Nanobody variants against ribosomal protein bL21

The target is large ribosomal subunit protein bL21 from Spirochaetia: MTVMQAVIQVGGKQYRVAQDTVFFAELTGTEPGKDLTINEVLSVSGNGQIKVGQPFLSGASVTAKVVEEVKGPKIVGVFYRTKKHNHRKWGHRQSYHKLQVTSIKA

The starting nanobody, numbered sequentially along its chain, is: EVQLVESGGGVVQPGGSLRLSCAASGFDVHTGAMYWYRQAAGIERELIAAIYASGSTEYVDSVKGRFTISRDNSENTMYLQMNSLRAEDTGLYYCARKLIIIYPGDDEYDFYSWGQGTLVTVSS

Here is the predicted structure of the unmutated complex.
């Protein structure tokens, strides 16, 4: 038994995810609290098999819950690596959606 | 500060039952995937059961129908109910938490924590 994984594309970026993976993407157009269906699936792997799309697998999808909207200094602040307070001096913050994968359909 | 403490192991006859517990602290057991592994002497750890945030579960074929993974959010504890135990189920049982977070800039963090294990011996 191995954990199923997928490579998905969201907002022009690719993410390797499994069920319950948390990832941060540019604002998706789906409200927090709602589910996002991701049809741009490049590959699915698990249980000794791999399926690779050209570029996307037809019939495959990944569902993720849009958990919340988050402002950049908090996210960019993997702040254990940078000066948190200096970023807030900009008066501008990039917004992201925090997403959690709820299912992978191959 | 994440801690996992397994308990409930012991000696049992073939056909018997045990319930293992995995008490968690430092995170909520319902927020992400949690796992049970077992390790028999001389063998690598084997993933045997998973429970996901949704409550869905997966099992390796050798334990399907005999083992049930569950959790109690109020006690922040995961369980493994083991029925119809066999000699080949003997081993050290670990619970585990694995959390993958992918931040902007492709910073990926794979947080995973293990308990100390609890020994299950199935002998006649």
């Amino acid at each position: 038994m191995t954990v199923m994984q997928a490579v998905i594309q969201v907002g022009g970026k690719q993410y390797r995810v499994a069920q319950d993976t948390v990832f941060f993407a540019e604002l998706t157009g789906t409200e927090p609290g709602k589910d996002l269906t991701i049809n741009e699936v490049l590959s699915v792997s698990g249980n000794g098999q791999i399926k690779v799309g050209q570029p996307f697998l037809s019939g495959a999808s990944v569902t993720a819950k849009v958990v919340e909207e988050v402002k950049g200094p908090k996210i960019v602040g993997v702040f254990y690596r940078t000066k948190k307070h200096n970023h807030r001096k900009w008066g501008h913050r990039q917004s992201y959606h925090k997403l959690q994968v709820t299912s992978i359909k191959a | 500060e994440v801690q996992l403490v397994e308990s409930g192991g012991g000696v049992v006859q073939p056909g018997g039952s045990l319930r293992l517990s995995c008490a968690a602290s430092g995170f909520d057991v319902h927020t992400g995937a949690m796992y049970w592994y077992r390790q028999a002497a001389g063998i690598e750890r084997e993933l045997i059961a998973a429970i996901y945030a949704s409550g869905s579960t997966e099992y390796v074929d050798s334990v399907k129908g005999r083992f049930t993974i569950s959790r109690d959010n109020s006690e922040n504890t995961m369980y493994l109910q083991m029925n119809s135990l066999r000699a080949e189920d003997t081993g050290l049982y670990y619970c585990a938490r694995k959390l993958i977070i992918i931040y902007p800039g492709d910073d990926e963090y794979d947080f995973y924590s293990w308990g100390q294990g609890t020994l299950v011996t199935v002998s006649s």

All structures and outcomes here come from computational prediction, not from measurement.

Binder I102, in CDR3, lies against target Y15, T21 and F23 and forms backbone hydrogen bonds with V22 and F24, while binder D107 has no steady contact. If we swap in I102Y+D107S, does the binder hold the target any differently?

Result: Yes, its predicted hold weakens, and the starting design stays. The variant cannot be placed reliably. Tyrosine may be too bulky for the isoleucine's site, though D107S could also contribute.

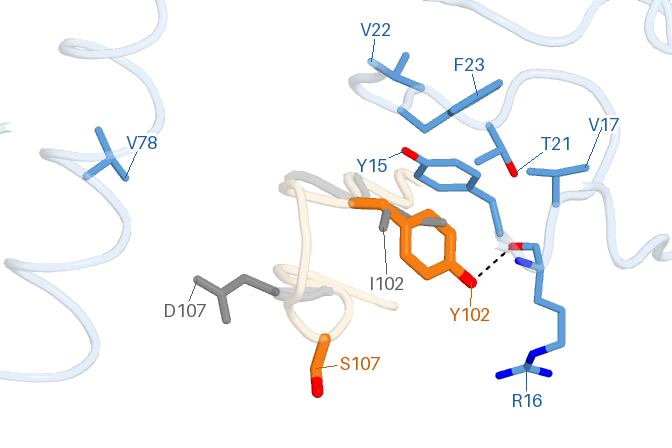
I102Y+D107S near target Y15, T21 and F23, with old side chains gray, new ones orange and target residues blue. Only one of the repeated predictions is pictured each time, with dashes for its possible hydrogen bonds; the text follows the consensus of the predictions, so the two can differ.

Binder E58, in CDR2, touches target M1, and binder I101, in CDR3, touches target V22. Is E58D+I101L a stronger or weaker binder than the starting design?

Result: Weaker, by prediction. Both new residues retain those partners, but binder Y52 loses contact with target D20. Even conservative changes in length or branching may disturb the fit.

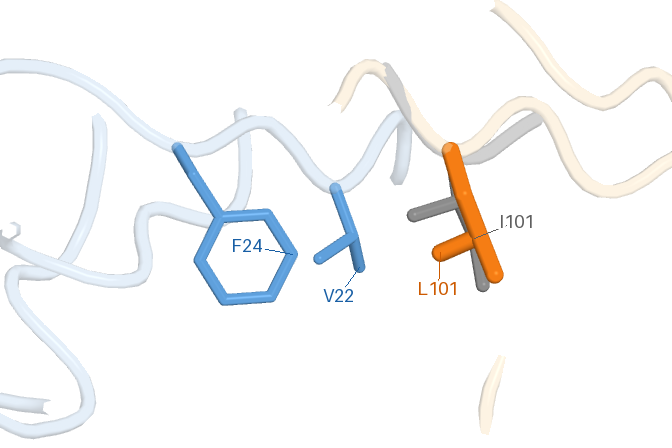
I101L beside target V22 and F24.

Binder Y35, in CDR1, rests against target V3, whereas binder D107 has no regular partner. What would you expect from Y35F+D107N?

Result: Expect much stronger binding, making this the best design so far. F35 still meets target V3, and N107 remains free. Removing a hydroxyl beside a nonpolar valine could ease burial, but losing the charge at 107 may also matter.

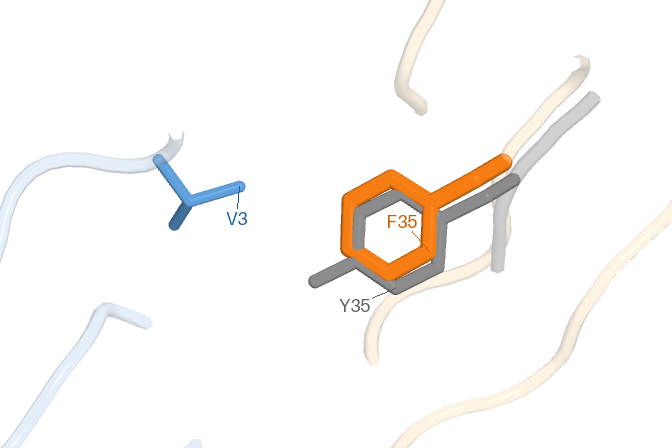
Y35F beside target V3.

Binder Y52, in CDR2, lies against target Q19 and D20, and binder L99, in CDR3, grazes target D20 and V22. Y52R+L99K: keep or toss?

Result: Toss; predicted binding is far worse, with no dependable placement on the target. Positive charges might seem suited to acidic target D20, but flexible, charged side chains may be poor replacements for a ring and a nonpolar leucine.

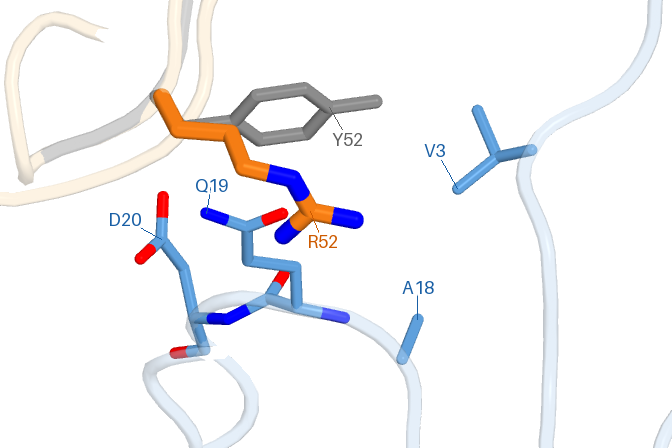
Y52R laid onto the earlier design's pose, near target Q19 and D20.

Binder I101 touches target V22, while binder I102 contacts target Y15, T21 and F23 and pairs with the backbone of V22 and F24. Does I101M+I102L reduce affinity?

Result: Yes, computed affinity seems to fall sharply. M101 shifts to target F24, and L102 loses both the contact with target T21 and the backbone bond to V22. Isoleucine branches close to the backbone and favors an extended strand, which may support this pairing.

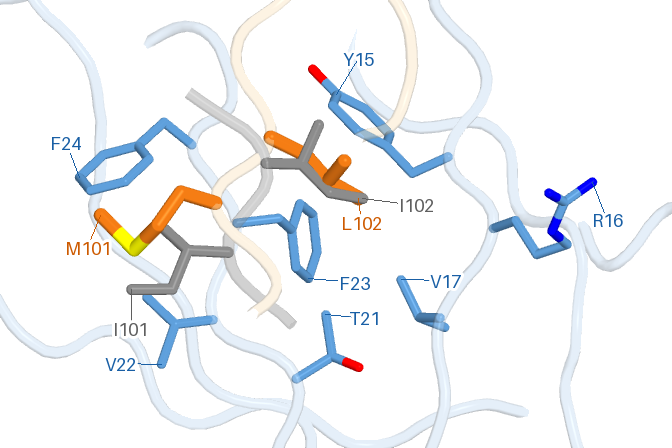
I101M+I102L with target Y15 and T21 through F24.

In CDR2, binder Y52 meets target Q19 and D20, and binder E58 meets target M1. Does Y52V+E58D lower the binder's affinity?

Result: Yes, it greatly lowers predicted affinity. No trustworthy bound arrangement emerges. Valine probably cannot cover the surface the ring does, although E58D has also appeared in another weaker variant.

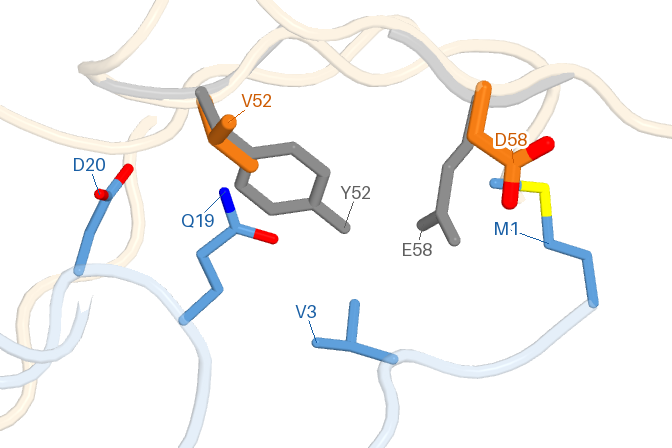
Y52V+E58D laid onto the earlier design's pose, near target M1, Q19 and D20.

Binder A53, in CDR2, bonds through its backbone to target D20. Binder I100, in CDR3, touches target T21 and pairs with the V22 backbone. With A53S+I100T, does the binder hold on any differently?

Result: Yes, it is predicted to hold better, and both substitutions are carried forward. S53 adds a hydrogen bond to target D20, binder S54 gains one to target Q19, and T100 preserves the isoleucine's contacts. The added bonds plausibly help, while threonine keeps a branched shape suited to strand pairing.

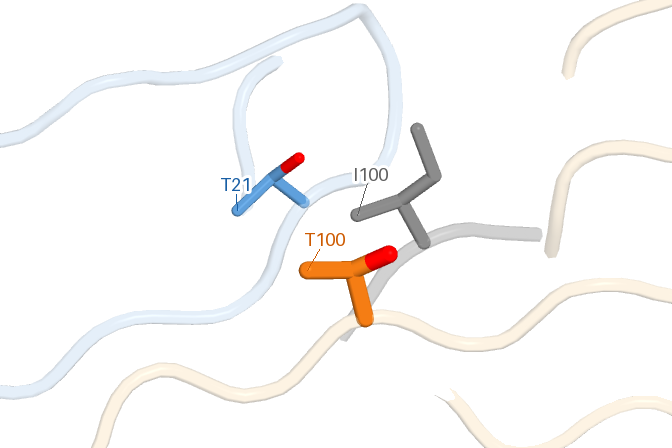
I100T beside target T21.

In the best design so far, binder P104 nestles against target F24, I75 and Y96, and binder Y109 touches target F79. What would you expect from the CDR3 substitutions P104N+Y109R?

Result: Expect much weaker binding. N104 hydrogen-bonds to target K13 and the F24 backbone and still touches Y96, but R109 has no steady partner and binder I101 loses target V22. The new polar bonds apparently cannot repay the lost nonpolar contact.

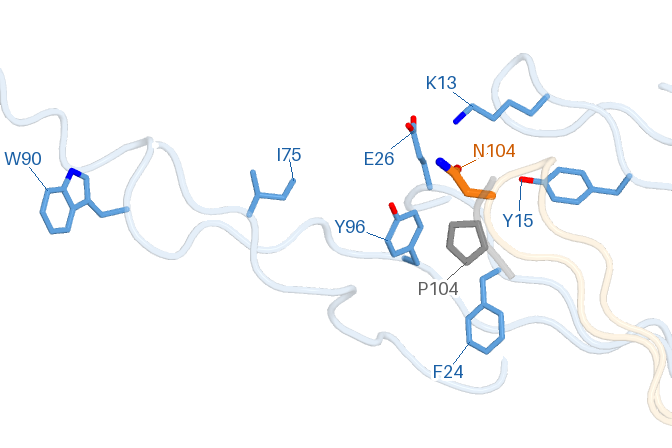
P104N among target K13, F24, I75 and Y96.

Binder I101 now contacts target V22 and F24, and binder P104 sits against target F24, I75 and Y96. I101F+P104G: keep or toss?

Result: Toss; modelled binding worsens greatly. F101 retains only target V22, and G104 merely brushes target K13, Y15 and F24. Glycine removes the proline ring, probably costing both contact surface and loop rigidity.

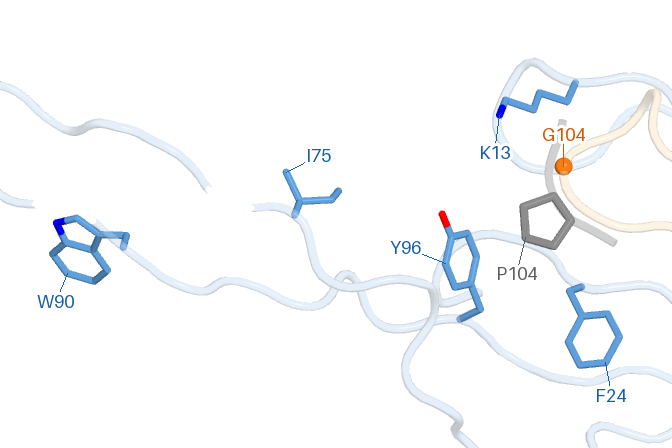
P104G near target K13, F24, I75 and Y96.

Binder I102 lies along the target strand from T21 to F24 and against Y15, while binder P104 meets target F24, I75 and Y96. Does I102M+P104I reduce affinity?

Result: Yes, predicted affinity seems to drop steeply, and the binder's position becomes uncertain. Both replacements are nonpolar, which suggests that this stretch needs a particular shape as well as hydrophobicity.

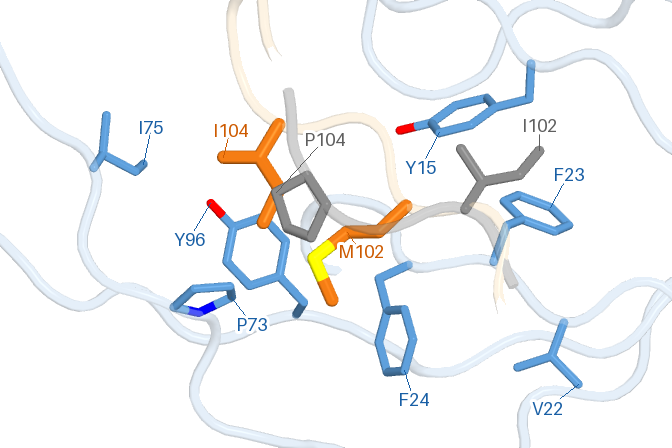
I102M+P104I with target Y15, F23, F24 and Y96.

Binder P104 occupies the patch formed by target F24, I75 and Y96, while binder N107 makes no lasting contact. Does P104D+N107F lower affinity?

Result: Yes, it lowers computed affinity by a wide margin. D104 forms a salt bridge with target K13 and a backbone bond with F24, F107 reaches target K83, and binder Y103 gains target Y96. However, D104 sits near the like charge of target E26, and binder I101 loses target V22. Repulsion and the loss of proline's packing may outweigh the gains.

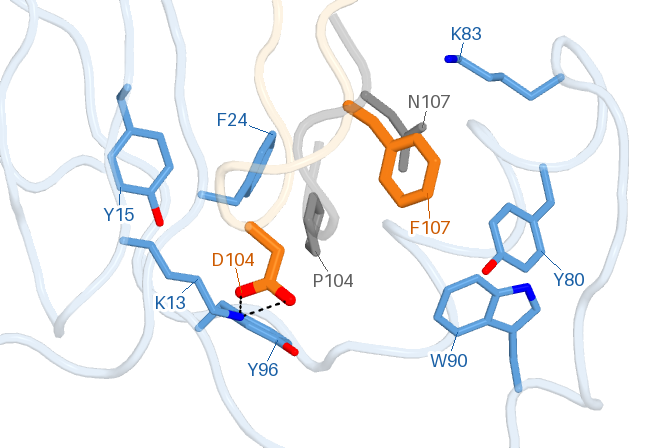
P104D+N107F near target K13, F24, K83 and Y96.

Neither L99 nor G105 in the binder's CDR3 steadily touches the target. If we swap in L99S+G105I, does the binder's hold change?

Result: Yes, its predicted hold loosens. Neither new residue engages the target, but binder P104 gains a backbone hydrogen bond to target K13 and binder E58 loses target M1. The cost may be indirect, through a change in loop shape.

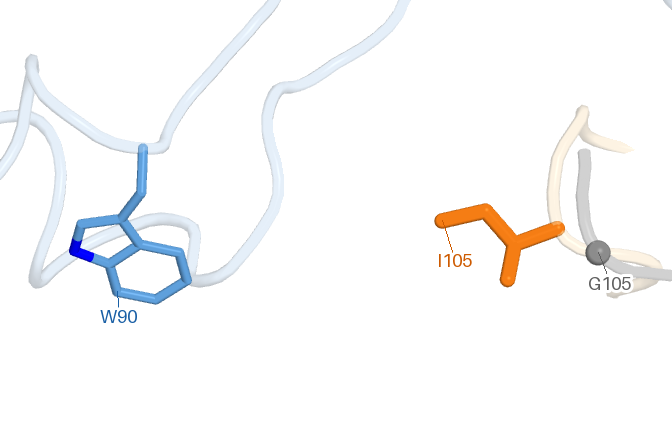
G105I with target W90.

Binder S56, in CDR2, hydrogen-bonds to target Q19, and binder L99 has no consistent partner. Is S56A+L99V stronger or weaker than the best design so far?

Result: Neither; it is predicted to be about on par and is not adopted. A56 only skims target Q19, while binder E58 trades target M1 for contact with V3 and a hydrogen bond to the M4 backbone. The serine's bond may be dispensable, or the new contacts may offset its loss.

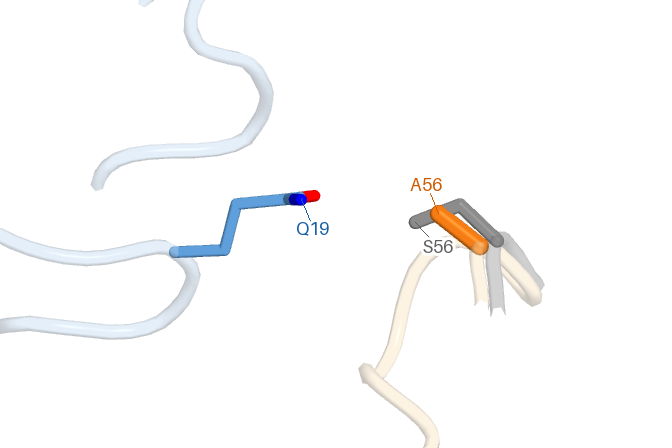
S56A beside target Q19.

Binder L99 lacks a steady contact, whereas binder P104 fits against target F24, I75 and Y96. What would you expect from L99F+P104L?

Result: Expect far weaker binding. F99 finds no partner. L104 touches target Y96 and bonds to the F24 backbone but lacks proline's other packing, and binder V60 and I101 lose target M1 and V22, respectively. Such scattered losses suggest that the binder sits less snugly.

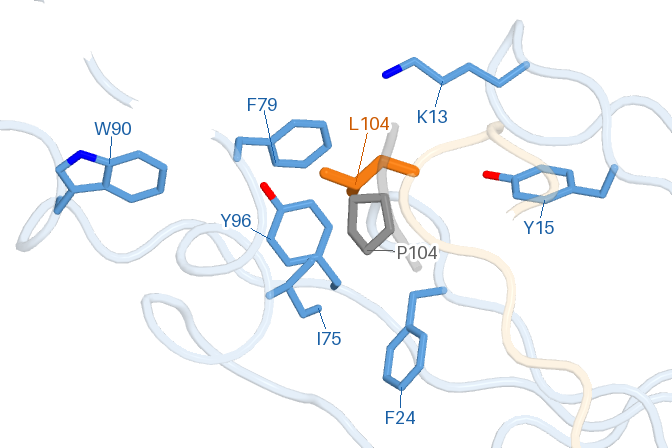
P104L among target Y15, F24, I75 and Y96.

Binder Y52 covers target Q19 and D20, and binder Y59, also in CDR2, lightly brushes target M1. Y52P+Y59I: keep or toss?

Result: Toss; computed binding is much worse, and no reliable docking is found. Proline removes the aromatic ring and restricts the backbone, so it may distort CDR2, though the share due to Y59I is unknown.

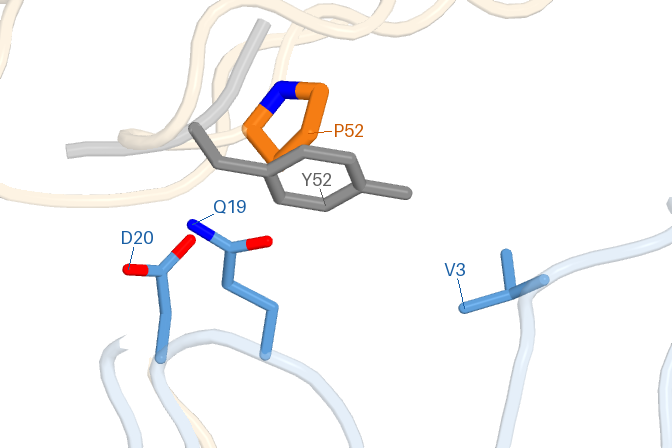
Y52P near target V3, Q19 and D20.

Binder A50, in CDR2, just reaches target M1, and binder P104 contacts target F24, I75 and Y96. Does A50L+P104L reduce affinity?

Result: Yes, modelled affinity seems to decrease greatly, leaving the bound position unresolved. P104L has now fared badly with two different partners, which points toward the loss of proline, although L50 could add crowding.

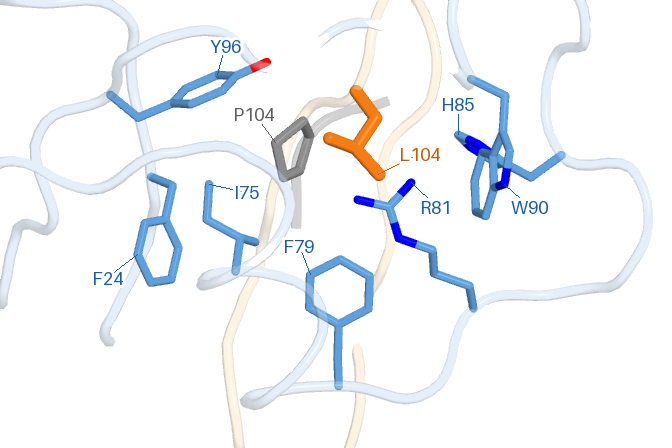
P104L with target F24, I75, W90 and Y96.

Binder G32, in CDR1, makes glancing contact with target D20 and Q100, while binder Y112, in CDR3, has no stable contact. Does G32N+Y112D lower affinity?

Result: No, it raises predicted affinity, and this becomes the best design so far. N32 only grazes target D20, and D112 has no steady partner, so the contacts do not explain the gain.

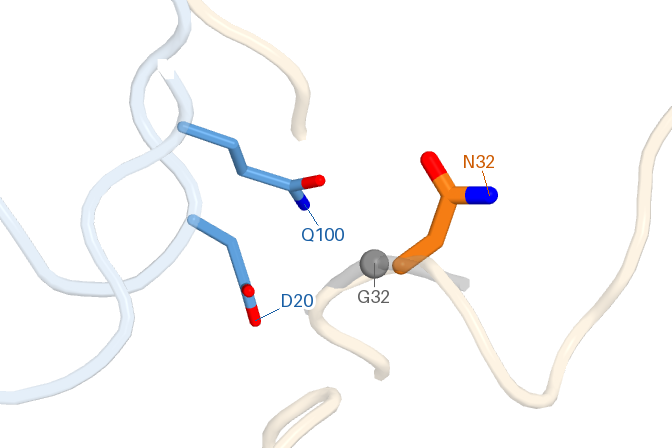
G32N near target D20 and Q100.

Binder T31, in CDR1, makes a backbone hydrogen bond to target Q100, and binder Y52 now rests on target Q19. With T31N+Y52N, does the binder hold on any differently?

Result: Yes, its predicted hold is far weaker. The binder adopts another pose, with N31 bonding to target Q94, and N52 touching target W90 and H92 and bonding to the G91 backbone. As with the other replacements at 52, this suggests that the tyrosine helps set the original orientation.

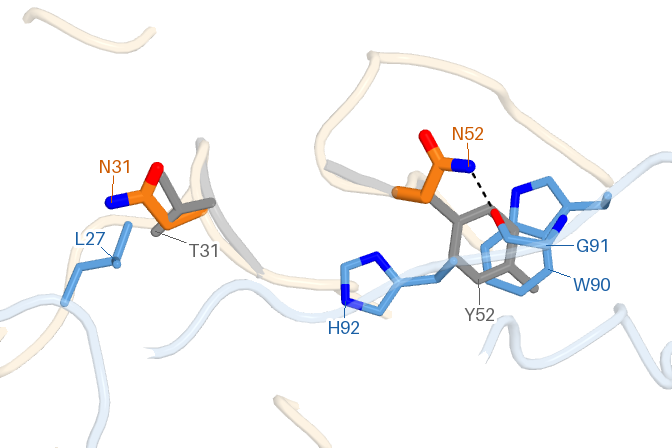
T31N+Y52N near target W90, G91 and H92, with the old binder laid onto the new pose.

Binder E58 lies against target M1, and binder Y103, in CDR3, against target F24. Is E58Y+Y103I stronger or weaker than the best design so far?

Result: Much weaker, by prediction. Y58 retains target M1, but I103 contacts target I75 instead of F24, and binder F35 and L47 lose target V3 and M1, respectively. Losing the aromatic pairing may hurt, and a bulkier residue at 58 may displace the target's N-terminus.

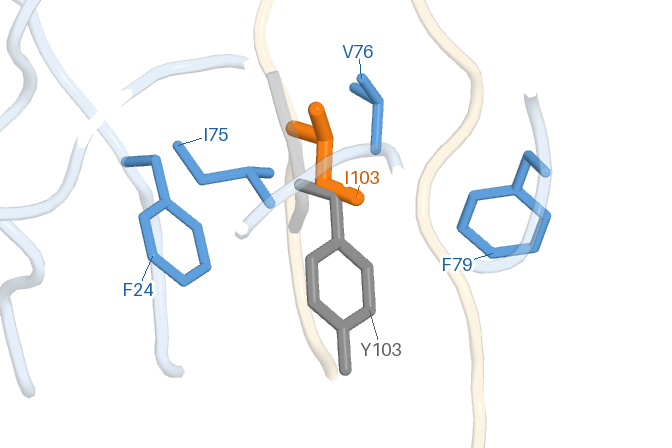
Y103I near target F24, I75 and F79.

The best design overall carries G32N+Y35F+A53S+I100T+D107N+Y112D and is predicted to bind far better than the start, with a confidently modelled interface: EVQLVESGGGVVQPGGSLRLSCAASGFDVHTNAMFWYRQAAGIERELIAAIYSSGSTEYVDSVKGRFTISRDNSENTMYLQMNSLRAEDTGLYYCARKLTIIYPGDNEYDFDSWGQGTLVTVSS

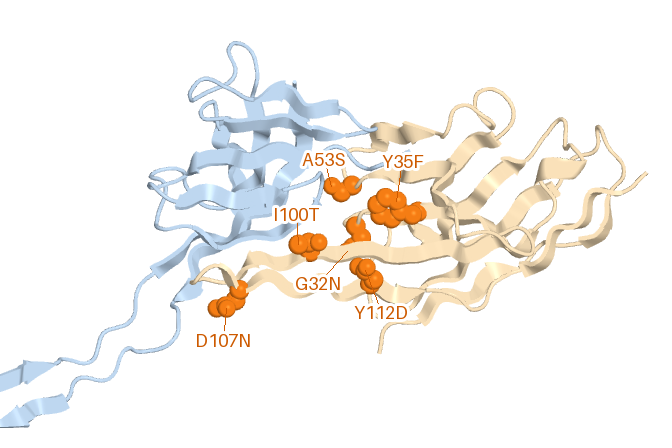
The final complex, with the target pale blue, the binder pale orange and side chains that differ from the start as orange spheres.

The predictions favor a CDR3 that runs alongside the target strand from T21 to F24, with binder positions 100 and 102 supplying backbone hydrogen bonds. Side chains that branch near the backbone suit this stretch: threonine or isoleucine at 100, and isoleucine at 101 and 102. Beyond them, the favored binder has aromatic Y103 against target F24 and rigid P104 against target F24 and Y96.

At target Q19 and D20, the predictions favor the ring of binder Y52 alongside a small hydrogen-bonding residue, S53, while binder S56 appears more negotiable. The backbones of binder T31 and A33 add bonds to target Q100 and D20. At the target's N-terminus, nonpolar binder F35 meets V3, and binder L47, E58 and V60 surround target M1.

Because substitutions come in pairs, each single-position preference is an inference. The most consistent warnings are against replacing binder Y52, I101, I102 or P104, since every variant that does so is predicted to bind less well, even when the new side chain is chemically similar or gains a hydrogen bond or salt bridge.